User: A valine at the very end of the chain sits beside a patch of strands and loops on my target, the head-tail joining protein from Rhodomicrobium.

The target sequence is: MWKGLLDDMTAAVRDTFGQAVTYTRAATGEVFDIVAPFDPAYASVEAGGSIPVTITRPVLDIRIADIGGHEPEQDDTALIGERLYRVIDAEASSSGMIKAHLRKV

The starting nanobody, numbered sequentially rather than by an antibody scheme, is: QVQLQESGGGLVQAGGSLRLSCAASGSISYILRMGWYRQAPGKLRELVAAIILFDRTNYADSVKGRFTISRDNAKNTVYLQMNSLKAEDTAVYYCNAKIIVRGRLEEYWGQGTQVTVSS

Reply: All the structures and outcomes here are computed, with no experimental check. Each round alters the running best, initially your starting nanobody.

User: Round one makes I52L and L105S. In CDR2, I52 rests on target A26; in CDR3, L105 meets target T22 and V31. Any binding benefit?

Reply: None. They're a large predicted liability, and no reliable pose emerges. Serine may be too small and polar to cover V31, though either change could be responsible.

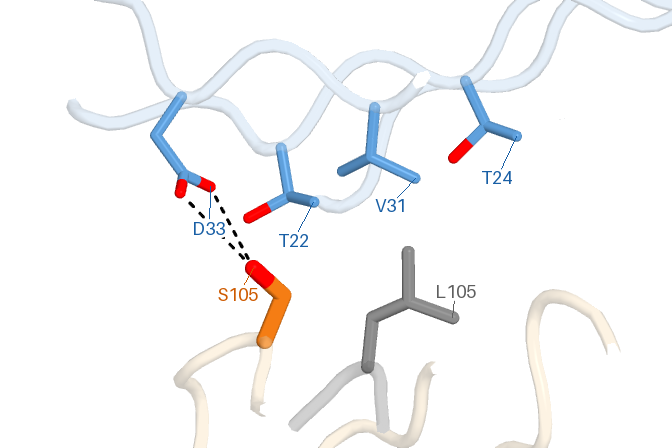
L105S near target T22 and V31, with the old side chain gray, the new one orange and target residues blue. Only one of the repeated predictions is pictured each time, with dashes for its possible hydrogen bonds; the discussion ignores those that don't recur across predictions.

User: Next, R33I and K98R. In CDR1, R33 hydrogen-bonds to target A26's backbone and touches T28 and G29; in CDR3, K98 contacts target V31. Weaker or stronger?

Reply: Weaker, as modelled. R98 adds a hydrogen bond to target G29's backbone, but I33 keeps only G29, and F54 leaves target V105. Those losses may outweigh the gain.

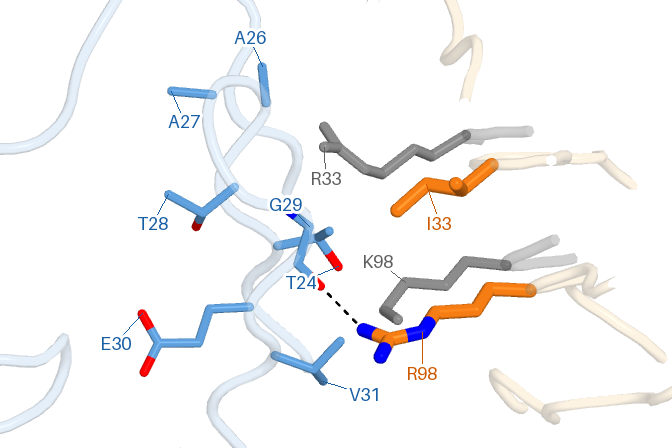
R33I and K98R beside target A26 through V31.

User: F54Y and I100L: keep or toss? In CDR2, F54 lies against target D75, T77, R86 and V105; in CDR3, I100 touches target L79 and L84.

Reply: Toss; predicted binding worsens sharply, with no dependable pose. The added hydroxyl or the shifted branch might spoil a close fit.

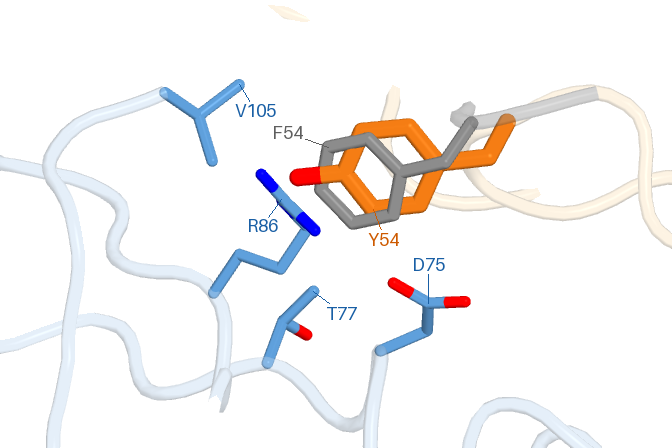
F54Y among target D75, T77, R86 and V105.

User: Do I52M and R56K, both in CDR2, weaken the interaction? I52 touches target A26, and R56 hydrogen-bonds to target Q74's backbone.

Reply: No, it is predicted to tighten, making this the running best. M52 spans target A26 and G29, while K56 keeps the Q74 bond and adds A26. K98 gains a hydrogen bond to G29's backbone, though R33 loses its A26 bond and F54 leaves target T77. Flexible side chains may cover this small-residue loop better.

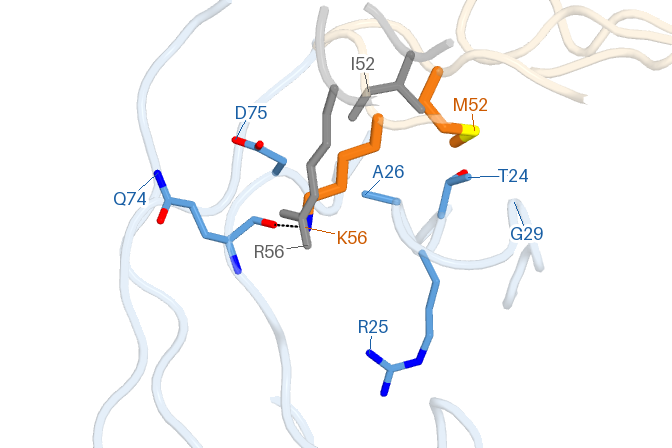
R56K and I52M near target A26, G29 and Q74.

User: Comment on F54N with R104W. F54 now contacts target D75, R86 and V105; R104, in CDR3, grazes target L79.

Reply: They strongly disfavour predicted binding, leaving the pose uncertain. Asparagine lacks the ring's broad surface, and tryptophan may crowd the edge.

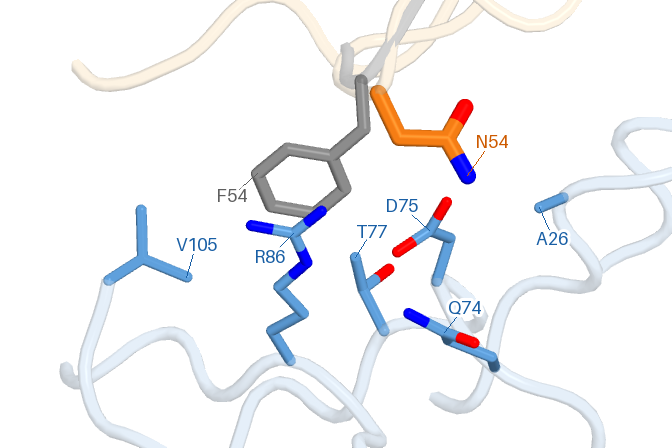
F54N near target D75, R86 and V105, with the designs superimposed.

User: Any benefit from K98N and I100V? K98 bonds to target G29's backbone and touches V31; I100 contacts target L79 and L84.

Reply: Yes, a predicted benefit, so both carry forward. N98 only brushes G29 and V31, V100 keeps just L79, and Y30 loses a hydrogen bond to target V105's backbone. The contacts don't explain the gain.

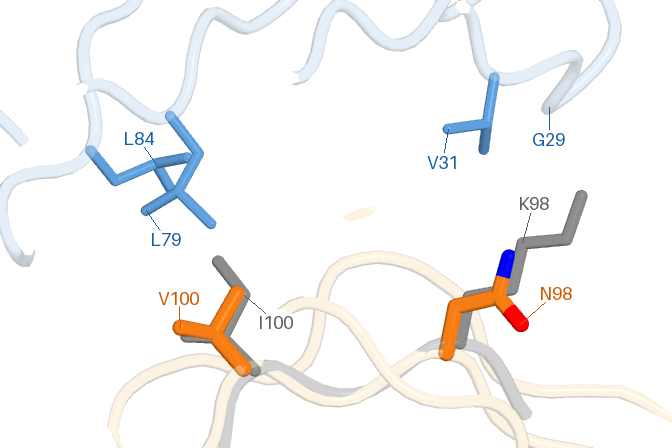
K98N and I100V facing target G29, V31, L79 and L84.

User: Weaker or stronger with L32I and L53I? In CDR1, L32 rests on target L84; in CDR2, L53 skims target T77, L84 and V105.

Reply: Stronger in the prediction, and both join the running best. I32 reaches target T24 as well as L84, I53 still skims T77 and L84, and F54 regains T77. Branching nearer the backbone may fit these strands more snugly.

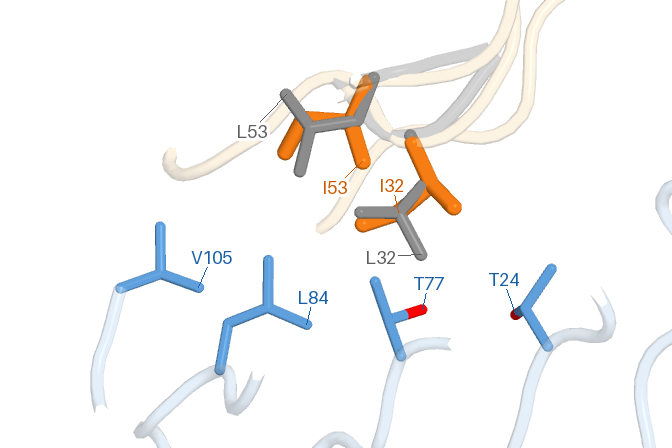
L32I and L53I near target T24, T77 and L84.

User: Y30R and F54K: keep or toss? In CDR1, Y30 covers target L84 and V105; F54 contacts target D75, T77, R86 and V105.

Reply: Toss; modelled binding is far worse. The binder docks differently, with R30 touching target G29 and hydrogen-bonding to its backbone, and K54 forming a salt bridge with target D33. Positive charges probably substitute poorly for rings beside nonpolar residues and R86.

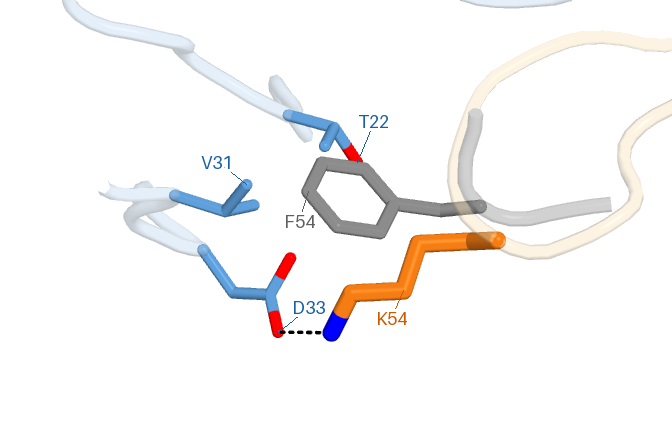
F54K near target T22, V31 and D33, with the designs superimposed.

User: Do F54L and L105I weaken the interaction? F54 has those same partners, and L105 touches target T22 and V31.

Reply: Yes, as computed. L54 retains only target D75 and R86, I105 only T22, and Y30 slips off target V105. Being hydrophobic seems insufficient without the reach.

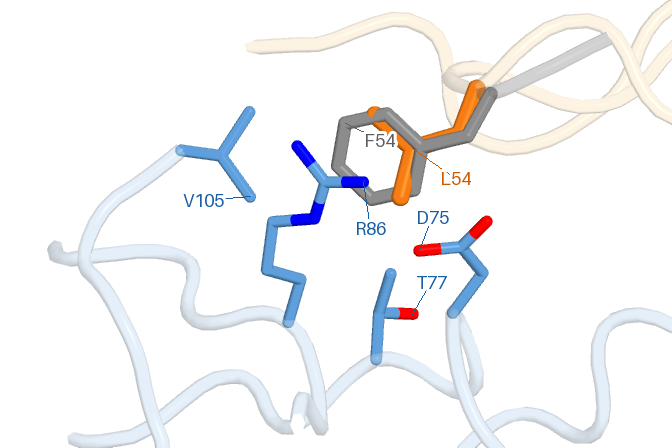
F54L among target D75, T77, R86 and V105.

User: How do I53H and V100Y affect binding? I53 lightly touches target T77 and L84, and V100 sits on target L79.

Reply: They are expected to disfavour it heavily, and no trustworthy pose appears. Either ring could be too bulky for its place.

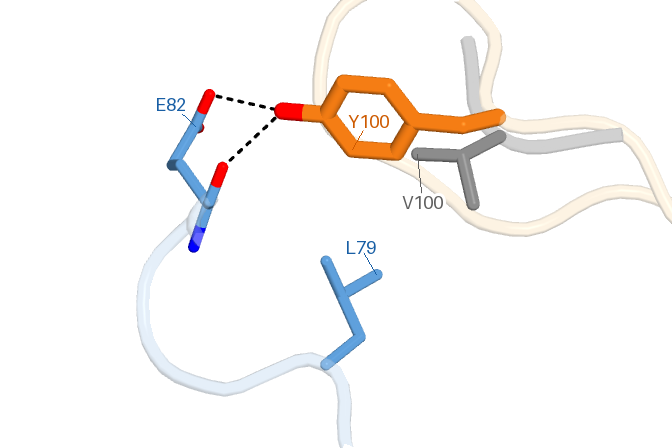
V100Y near target L79 and E82.

User: Any benefit from Y30T with I53H? Y30 lies on target L84 and V105, while I53 grazes target T77 and L84.

Reply: None; the predicted cost is large. T30 makes no lasting contact. H53 reaches target V105 and R33 engages target A26 through T28, but I32, M52 and K56 lose target T24, G29 and A26 respectively. Removing the tyrosine or adding the histidine may unsettle the surrounding packing.

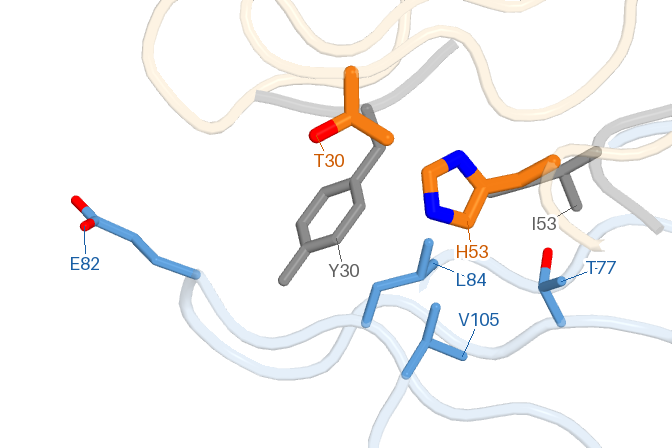
Y30T and I53H near target T77, L84 and V105.

User: Weaker or stronger with Y30F and M52I? Y30 contacts target L84 and V105; M52 spans target A26 and G29.

Reply: Predicted weaker. F30 keeps both partners, but I52 misses G29 and K56 leaves A26, although R33 picks up G29. Thinner loop coverage could explain it, as could the missing hydroxyl.

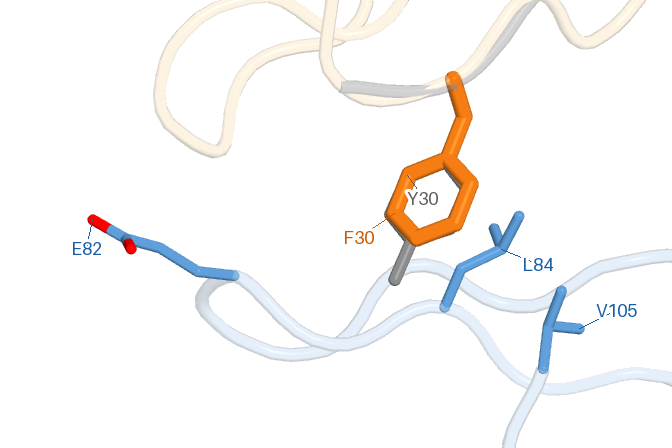
Y30F beside target E82, L84 and V105.

User: Keep or toss Y30I and K56L? Y30 touches target L84 and V105, and K56 now lies along target A26 and A27.

Reply: Toss; computed binding worsens. I30 holds only L84, L56 only A26, and M52 loses target G29. Both replacements may be too short.

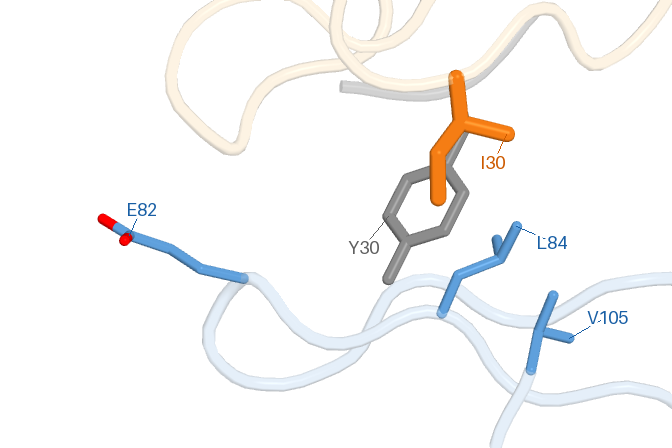
Y30I beside target E82, L84 and V105.

User: Do I53T and L105I weaken the interaction? I53 brushes target T77 and L84; L105 meets target T22 and V31.

Reply: Yes, in the model. T53 keeps those light touches, and Y30 gains a hydrogen bond to L84's backbone, but F54 loses target V105. I105 again misses V31, suggesting leucine's shape suits that spot better.

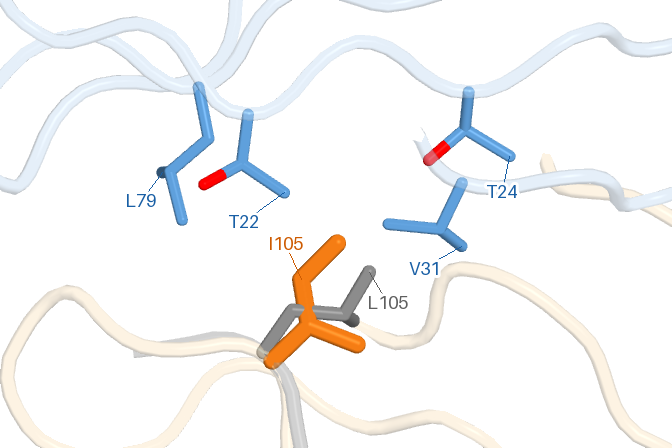
L105I near target T22 and V31.

User: Comment on M52W and K56W. M52 contacts target A26 and G29, and K56 contacts target A26 and A27.

Reply: They greatly disfavour predicted binding. W52 lies against target T24, R25 and A26 and hydrogen-bonds to D75's backbone; W56 touches and hydrogen-bonds to D75. Y30 also bonds to target L84's backbone, while I32 loses T24. The new contacts don't explain the drop, though such bulk might strain the fit.

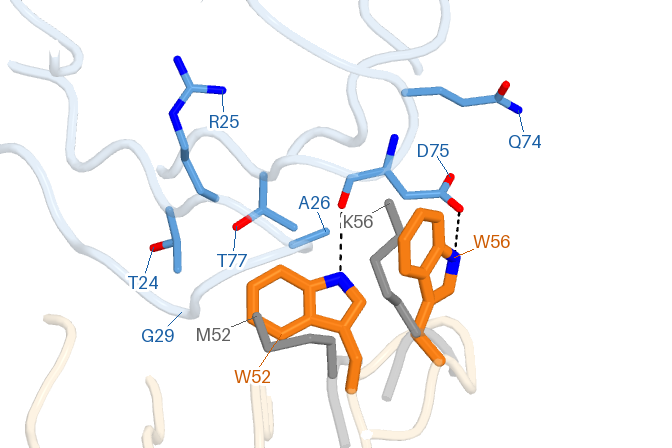
M52W and K56W near target T24, R25, A26 and D75.

User: Any benefit from I32Q and F54V? I32 rests on target T24 and L84; F54 on target D75, T77, R86 and V105.

Reply: None. They're a major predicted liability. Q32 keeps T24 and hydrogen-bonds to T77 but leaves L84, and V54 holds only D75 and R86. I53 takes up V105 as Y30 loses it. A polar bond probably cannot replace the lost nonpolar packing.

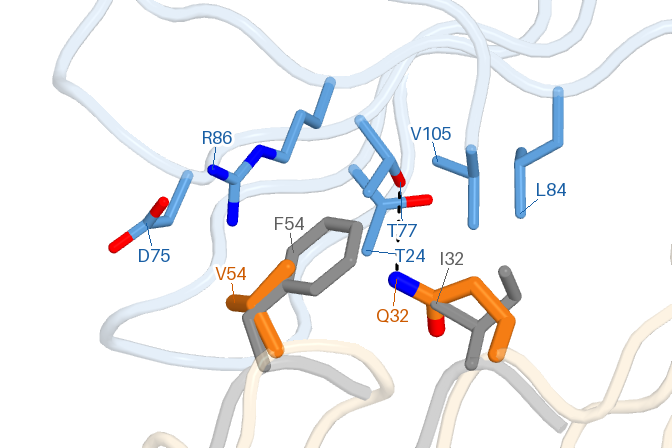
F54V and I32Q near target T24, T77, L84 and R86.

User: Which design is best overall?

Reply: The one from round seven, carrying L32I, I52M, L53I, R56K, K98N and I100V. It is predicted to bind far better than the start, with a confidently modelled interface.

Its sequence is: QVQLQESGGGLVQAGGSLRLSCAASGSISYIIRMGWYRQAPGKLRELVAAIMIFDKTNYADSVKGRFTISRDNAKNTVYLQMNSLKAEDTAVYYCNANIVVRGRLEEYWGQGTQVTVSS

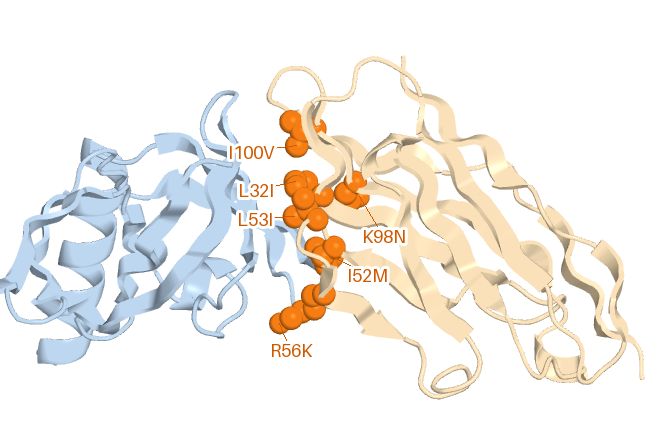
The whole final complex, with the target pale blue, the binder pale orange and side chains differing from the start as orange spheres.

User: What does this target want from a binder?

Reply: The predictions favour close, largely nonpolar packing, though changes came in pairs, so individual preferences are inferred. On the strands, they favour rings at binder Y30, over target L84 and V105, and at F54, against target D75, T77, R86 and V105. Branched side chains complete that surface: I32 on target T24 and L84, V100 on target L79, and L105 on target T22 and V31, with I53 alongside.

Along the target's A26 to G29 loop, they favour the long, flexible binder residues M52 and K56, with N58, never varied, hydrogen-bonding to target A27's backbone.

They argue against replacing Y30 or F54, putting polar side chains at binder positions 32, 53 or 105, and adding bulky rings at 52, 56 or 100. Extra hydrogen bonds alone are no sign of better predicted binding.